# Designing a minibinder against an mpaB-type oxygenase domain

The target is an actinomycete ER-bound oxygenase mpaB/mpaB'/Rubber oxygenase catalytic domain-containing protein.

Target sequence: MSHLFTALDDTSSPSLRRRIGARLNATVHGEDLRLEHYREPEGDPGLFGPRSVLWRVHCDTPGMLTGGIAALLLQCLHPLAMAAVDQYSDFRSDPLGRLNRTAGFVSVTSYGSTRAAEEAIARVRSLHSRISGIAPGGRPYSAADPHLLTWVHTAEATSFLRGYQVFGSAPLTPAEQDRYLAEAATVARRLGAEDVPASVREVRAYFAGIRRELAPTEAALSATRFLRRFGDGPAENAAVRILFNGALSLLPPWAAHALELTRPWLVSNCLDRPAAQALGAVLRYGSRPSAILDAAYARAAPRTGAGPGRSAVAGGRKVSR

Starting binder: MDEWDSWINFDKEVKQFKKMLKYFIKLYKYLKKNGDGSPEHKLLMKIIKYIMKALIKQIKRFQ

Predicted complex (target, then binder):
């Protein structure tokens, strides 16, 4: 603890803060930063707007990183979803690339412009229509299957919600939790999911019902081992381990057991969570400022009335935030 | 039986934290009354106090 604070006190060095920020951007966004997807057009709130609960959850880096890891782990427990990942993804050879593509889709559909979000959804629908095959054991699958889409979404949305509740800046009230799930269901329905749970109560019923379809496969067990090791170098590996152990604390106990990732209750709640919460403060420091978030909030800002006075007056000239 | 309920139900998670906190409070009081003051006893008291603080932190997240 004191060693970590000593390292943070050296943040006057531009290279340390910049390295933290660069690693966060590589982990979360990794691909081309397309600021025009977030910056334009002025006055467009996107699919949800800056007052949505979804923006609160998806804009929180520690909650999204831990929740994202938990989501991937939980998603692996459906054998058909795991077959799609194993057969069509370079997950084992490029796990960061897969995380970055998922983070990019979540980012642009959450707080990108309406057009950029709709285009991203259309691209993912097109991709899903080309992903099909035969799972181990002879079962056919399609990534466009509404049933699988609902599983992938529900596992993801509840993991982001739990990640935010444990590692986010301020926990949601029960009403806000239901609102988040209802908002998140909008993207899933646009992707072709059906019967999407949109409240905590509906999520509970959904998980009770789908449990009979869930099972650990050898591919799932192998994939979870990769998620633990994708950091480069000793400091990154330590940070990845802390985030991974924090994310394990978000899983249902049955899911952790099935993936052979169980940790003692006291270790999980008294060591893993506090460690990941402390690392979350460091990551939040390194994630600021965010060009993407600044652009999204500026784009969504209310306009000050109609006509030329907004852009023509030197003293009233719009200033980028 | 209700593993999924326990996972999504934050009220049940808080109940588990409070139950465990009560247990460690009782253990702390017992060891304070009945301890021998040895270095091992003092270390155990510190560890229990840390656990209690960690549980309180988790409870506060959900209230």
């Amino acid at each position: 603890m004191s060693h970590l604070f000593t390292a943070l006190d050296d943040t006057s060095s531009p290279s340390l803060r910049r390295r933290i920020g660069a690693r966060l951007n590589a982990t979360v966004h990794g691909e081309d930063l397309r600021l025009e997807h977030y910056r334009e057009p002025e006055g467009d709130p996107g699919l949800f707007g800056p007052r949505s609960v979804l923006w609160r959850v998806h804009c929180d880096t520690p909650g999204m990183l831990t929740g994202g890891i938990a989501a991937l782990l939980l998603q692996c427990l459906h054998p058909l979803a795991m077959a799609a990942v194993d057969q069509y993804s370079d997950f084992r050879s490029d796990p960061l690339g897969r995380l970055n593509r998922t983070a990019g889709f979540v980012s642009v559909t959450s707080y990108g412009s309406t057009r950029a979000a709709e285009e991203a959804i259309a691209r993912v629908r097109s991709l899903h229509s080309r992903i099909s095959g035969i799972a181990p054991g002879g079962r056919p699958y399609s990534a466009a299957d509404p049933h699988l889409l609902t599983w992938v979404h529900t596992a993801e949305a509840t993991s982001f919600l739990r990640g935010y509740q444990v590692f986010g800046s301020a926990p949601l009230t029960p009403a806000e939790q239901d609102r988040y799930l209802a908002e998140a269901a909008t993207v899933a329905r646009r992707l072709g999911a059906e019967d999407v749970p949109a409240s905590v109560r509906e999520v509970r019923a959904y998980f009770a019902g789908i449990r009979r379809e869930l099972a650990p496969t050898e591919a799932a067990l192998s994939a979870t081992r990769f998620l633990r090791r994708f950091g480069d170098g000793p400091a990154e590996n330590a940070a990845v381990r802390i985030l991974f152990n924090g994310a394990l604390s978000l899983l249902p106990p049955w899911a952790a057991h099935a993936l052979e990732l169980t940790r003692p209750w006291l270790v999980s709640n008294c060591l893993d969570r506090p460690a990941a919460q402390a690392l979350g403060a460091v990551l939040r420091y390194g994630s600021r400022p965010s060009a993407i978030l600044d652009a999204a909030y500026a784009r969504a800002a209310p306009r000050t009335g109609a006509g030329p006075g907004r852009s023509a007056v030197a003293g009233g000239r719009k200033v980028s935030r | 039986m209700d593993e999924w309920d326990s996972w999504i139900n934050f009220d049940k998670e808080v109940k588990q934290f409070k139950k465990m906190l009560k247990y460690f409070i009782k253990l702390y009081k017992y060891l304070k009354k009945n301890g021998d003051g040895s270095p091992e006893h003092k270390l155990l008291m510190k560890i229990i106090k840390y656990i209690m603080k960690a549980l309180i932190k988790q409870i506060k997240r959900f209230q």

All structures and changes in binding described here were computed, not measured.

## The two helices and the N-terminal loop

The first candidate was E13G+K57L+Q58E+R61N. Binder Glu13 had formed salt bridges with target Arg162 and Arg273, Lys57 had grazed target Gln277, and Gln58 had met both Arg273 and Gln277. Binder Arg61 had hydrogen-bonded to the target's backbone at Tyr164, Gln165, Val166 and Gly168. Predicted affinity was far lower, and no reliable pose emerged. Removing salt bridges and backbone bonds together was a plausible cause.

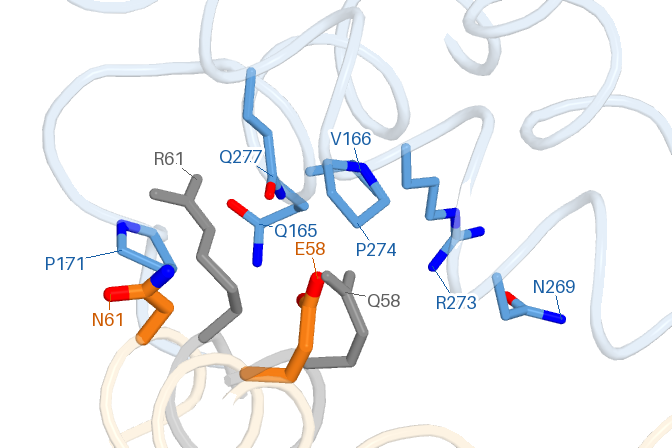
R61N and Q58E overlaid on the earlier pose near target Gln165, Val166, Arg273 and Gln277, with old side chains gray, new ones orange and target residues blue. Here and below, any dashes link polar atoms that lie close in one sampled model; the text follows the consensus of the predictions, so the two can differ.

W4F shrank a binder loop residue that had rested on target Phe207, Arg211, Pro252 and Trp254. Predicted binding was essentially unchanged, so the starting design remained the reference, the best so far. Phenylalanine kept most of those contacts and traded Pro252 for Ala208, suggesting that a smaller ring sufficed.

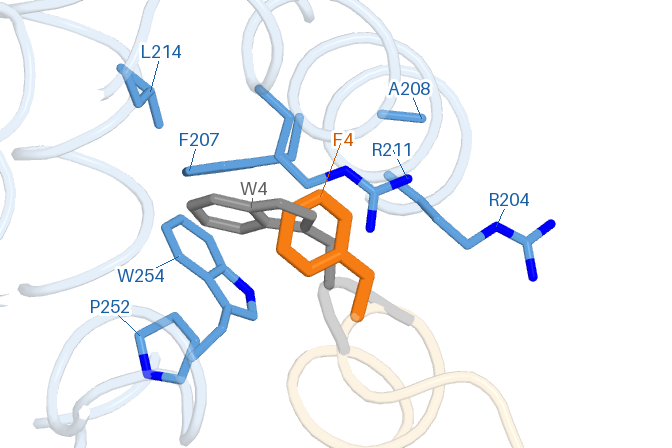
W4F beside target Phe207, Arg211, Pro252 and Trp254.

Next came I8L+F10Y. Binder Ile8 had sat against target Thr158, Val200, Val203 and Arg204, and Phe10 against target Arg162, Gln165 and Gln177. The pair was predicted to strengthen binding and became the reference. Leu8 now touched the target's Thr158, Arg162 and Val200, while Tyr10 kept Arg162 and Gln165. A better fit around Arg162 may have helped, though neither mutation was tested alone.

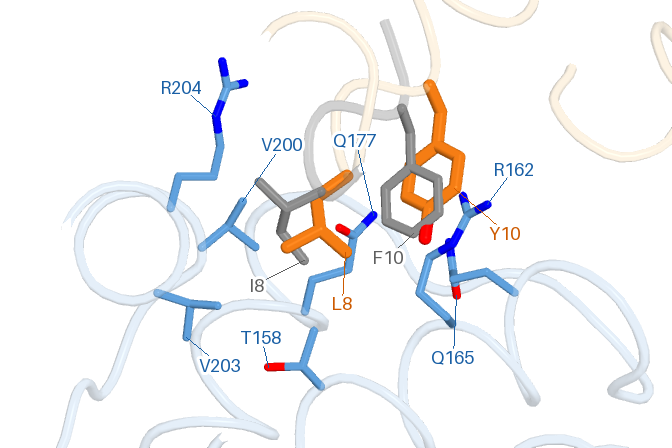
I8L and F10Y among target Thr158, Arg162, Gln165 and Val200.

Q58F replaced a binder glutamine that had leaned on target Arg273 and hydrogen-bonded to Gln277. The predicted effect was positive, and the mutation was carried forward. Phe58 itself only brushed Arg273, so the benefit was probably indirect. Binder Tyr10 gained a hydrogen bond to target Arg162 and binder Phe62 reached target Pro171, although binder Asp5 lost its salt bridge to target Arg204.

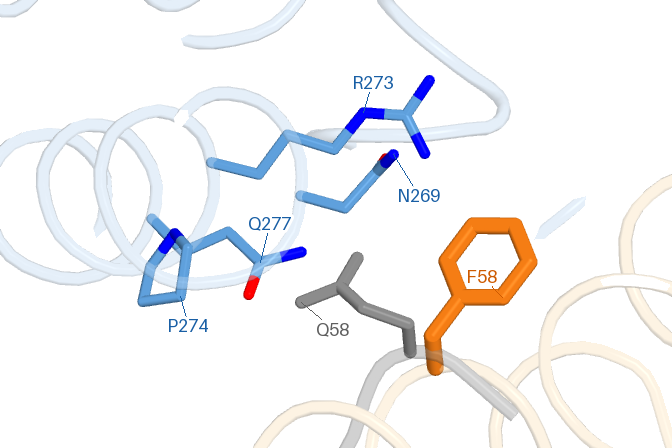
Q58F near target Arg273 and Gln277.

## The loop and the C-terminal end

In E3A+D5W+I51V+R61P, binder Glu3 had contacted target Pro253 and Trp254, Asp5 had skimmed target Arg204, and Ile51 had lightly touched target Leu266 and Cys270. Binder Arg61 had held the target's backbone. The combination was predicted to weaken binding severely, leaving no dependable pose. Proline cannot supply arginine's hydrogen bonds and disrupts helices, making R61P a likely contributor.

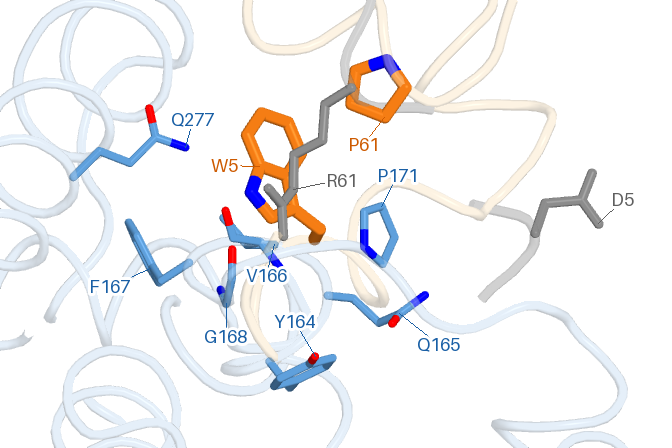
R61P and D5W overlaid on the earlier pose, with target Tyr164 through Gly168 and Pro171.

L8Q changed the binder leucine lying against target Thr158 and Arg162. Predicted affinity dropped steeply. Glutamine hydrogen-bonded to the backbone of Thr158, but the packing disappeared, as did binder Tyr10's bond to Arg162. The site apparently valued nonpolar contact above an added hydrogen bond.

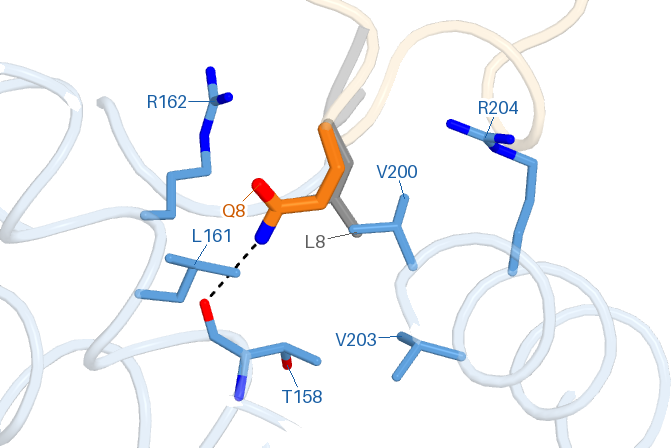
L8Q beside target Thr158, Arg162 and Val200.

E3D+W4F shortened binder Glu3, which had met target Pro253 and Trp254, and Trp4, which had contacted target Arg204, Phe207, Arg211 and Trp254. The predicted effect was neutral, and the reference stood. Asp3 barely reached Pro253 and Phe4 kept only Trp254, implying that this tip of the binder contributed little.

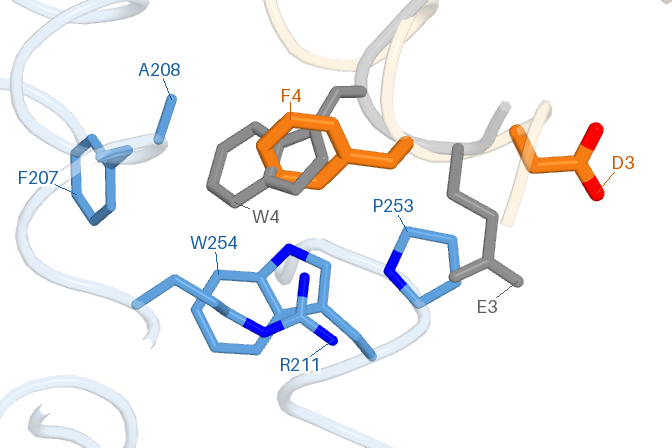
W4F and E3D near target Phe207, Pro253 and Trp254.

W7I+L8F+K57S+R61S altered binder Trp7, which had nestled among target Thr158, Arg162, Phe207 and Pro252 and hydrogen-bonded to the backbone of Leu250. Binder Leu8 and Arg61 had held their earlier contacts, while Lys57 had no lasting partner. These mutations were predicted to diminish binding greatly, and the pose became uncertain. Isoleucine lacks tryptophan's broad ring and hydrogen-bond donor, but losing Arg61 could have mattered as much.

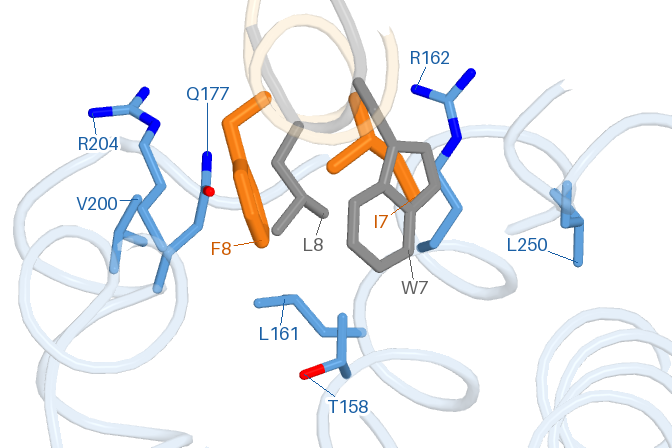
W7I and L8F with target Thr158, Arg162, Arg204 and Leu250.

In L8H+F24V+R61I+F62N, binder Leu8 had touched target Thr158 and Arg162, and Phe24 target Leu266. Binder Arg61 and Phe62 had covered the target's surface around Gln165 and Pro171. Predicted affinity was much lower, with no convincing placement of the binder. Stripping nonpolar contacts along with Arg61's bonds may have been too much.

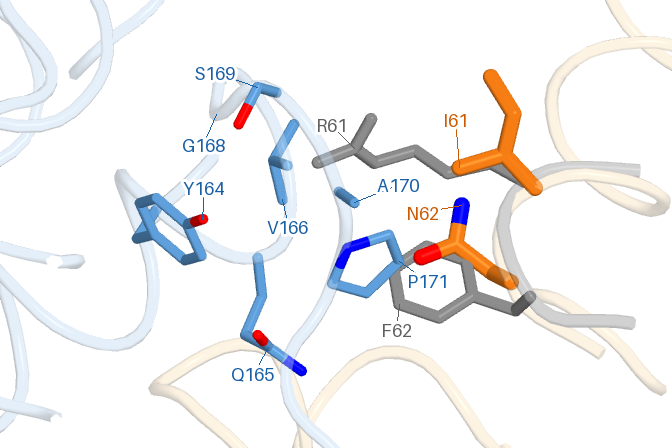
R61I and F62N overlaid on the earlier pose near target Gln165, Val166 and Pro171.

## The helical face around target Trp265 and Cys270

L8F+A54M+L55Y+F62L involved binder Ala54 and Leu55, both against target Cys270, with Leu55 also on Trp265. Binder Leu8 had met target Thr158 and Arg162, and Phe62 target Gln165 and Pro171. The predicted effect was strongly negative, and no pose could be trusted. Arg61 was intact here, so crowding from the enlarged side chains was one possible explanation.

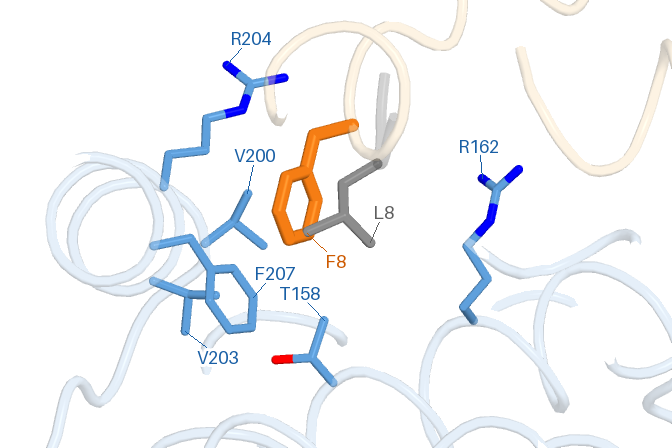
L8F among target Thr158, Arg162, Val200 and Phe207.

W4F+F24Q+Y50W+M52Q revisited binder Trp4, on the target's patch around Phe207. Binder Phe24 had touched target Leu266, Tyr50 had hydrogen-bonded to the backbone of target Cys270, and Met52 had no regular contact. This set was predicted to boost binding and became the reference. Trp50 settled on target Pro274, and binder Asp5 regained its salt bridge to target Arg204. Gln24 only grazed Leu266, while Phe4 and Gln52 had no stable partners. Aromatic rings often pack well on proline, but Y50W's share was not isolated.

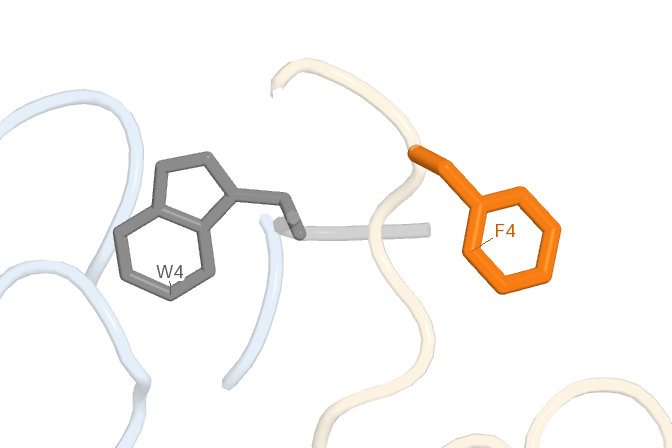
W4F with the old binder overlaid on the new pose and no target residue close enough to draw.

L55F enlarged the binder leucine resting on target Trp265 and Cys270. Predicted binding weakened sharply. Phenylalanine kept both contacts and added target Leu266, but binder Met20 lost Leu266 and binder Trp50 left target Pro274. The ring probably disturbed the fit of its neighbours.

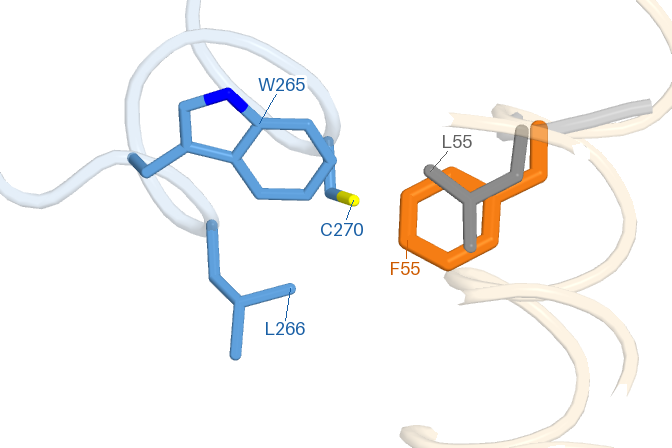
L55F against target Trp265, Leu266 and Cys270.

M20Q+I51N replaced binder Met20, which had lain on target Trp265 and Leu266, and Ile51, which had lain on target Cys270. Predicted affinity fell a long way, and the binder shifted. Gln20 moved to target Asn269 and Asn51 to target Pro274 and Gln277, while binder Glu13 lost its salt bridge to target Arg273. Polar amides seemed poorly suited to the hydrophobic patch.

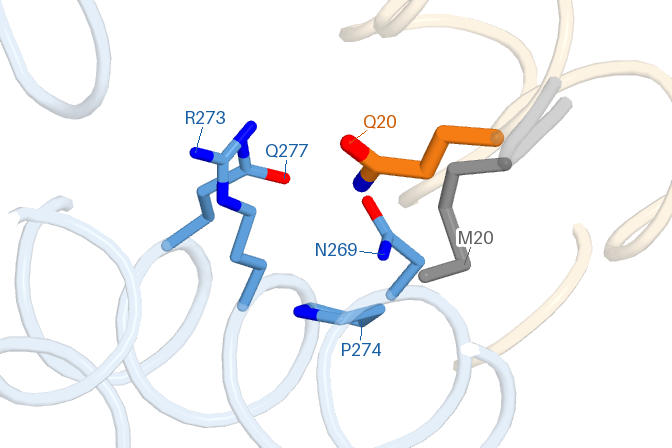
M20Q with the old binder overlaid on the new pose, near target Asn269, Arg273, Pro274 and Gln277.

## The first helix and its neighbours

In E13Q+F17Y+Q24Y+A54G, binder Glu13 had paired with target Arg162 and Arg273, and Phe17 had rested on target Trp265 and Asn269. Binder Gln24 had brushed target Leu266, and Ala54 had touched target Cys270. The predicted effect was heavily negative. Tyr17 added hydrogen bonds to Asn269 and Arg273, and Tyr24 packed against Leu266, but Gln13 hardly reached the arginines and Gly54 lost contact. The missing charge and methyl group may have outweighed those gains.

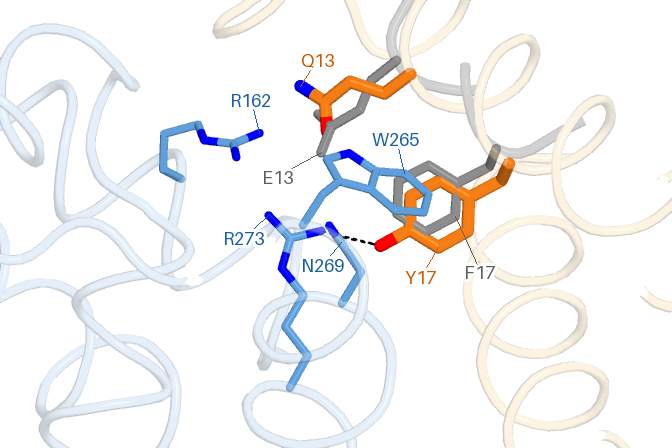
F17Y and E13Q with target Arg162, Trp265, Asn269 and Arg273.

N9E+Y10P+Q24N+L55M changed binder Asn9 and Gln24, which had skimmed target Arg204 and Leu266, respectively. Binder Tyr10 had engaged target Arg162 and Gln165, and Leu55 target Trp265 and Cys270. The candidate was predicted to diminish binding drastically and had no well-defined pose. Losing tyrosine's ring and hydroxyl may have contributed, though the other mutations could not be cleared.

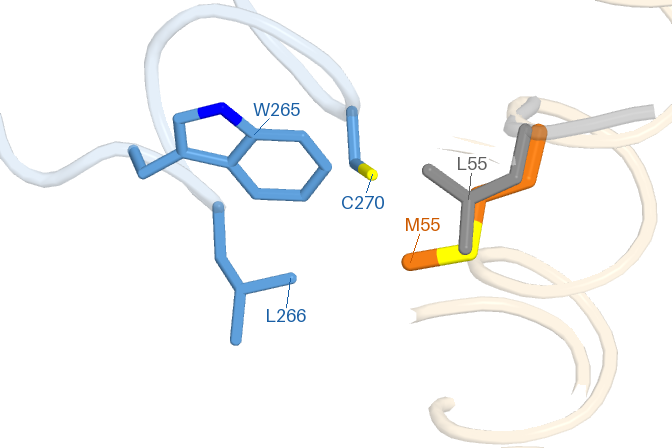
L55M beside target Trp265, Leu266 and Cys270.

## The complete interface

The best design carried W4F+I8L+F10Y+F24Q+Y50W+M52Q+Q58F. Its predicted binding was far stronger than the starting design's, and its interface was modelled with confidence.

Final binder: MDEFDSWLNYDKEVKQFKKMLKYQIKLYKYLKKNGDGSPEHKLLMKIIKWIQKALIKFIKRFQ

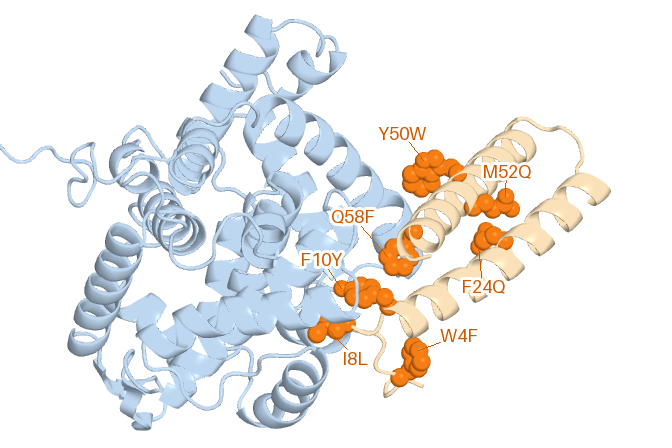
The final complex, with the target pale blue, the binder pale orange and side chains that differ from the start as orange spheres.

Around target Thr158 and Arg162, the predictions favor binder Trp7, an aliphatic side chain such as leucine at position 8, and Tyr10. They also favor an acidic Glu13 between target Arg162 and Arg273, and Arg61 against the target's backbone around Gln165. Every candidate replacing Trp7, Glu13 or Arg61 fared much worse, though always with other mutations present.

On the target's Trp265, Leu266 and Cys270 patch, the predictions favor closely fitted nonpolar residues: binder Phe17, Met20, Ile51, Ala54 and Leu55, with Trp50 nearby on target Pro274. Binder position 58 did better with phenylalanine than glutamine, while positions 3 and 4 tolerated conservative changes. The clearest things to avoid are glutamine at position 8, an aromatic ring at 55, and polar replacements at 20 and 51 together.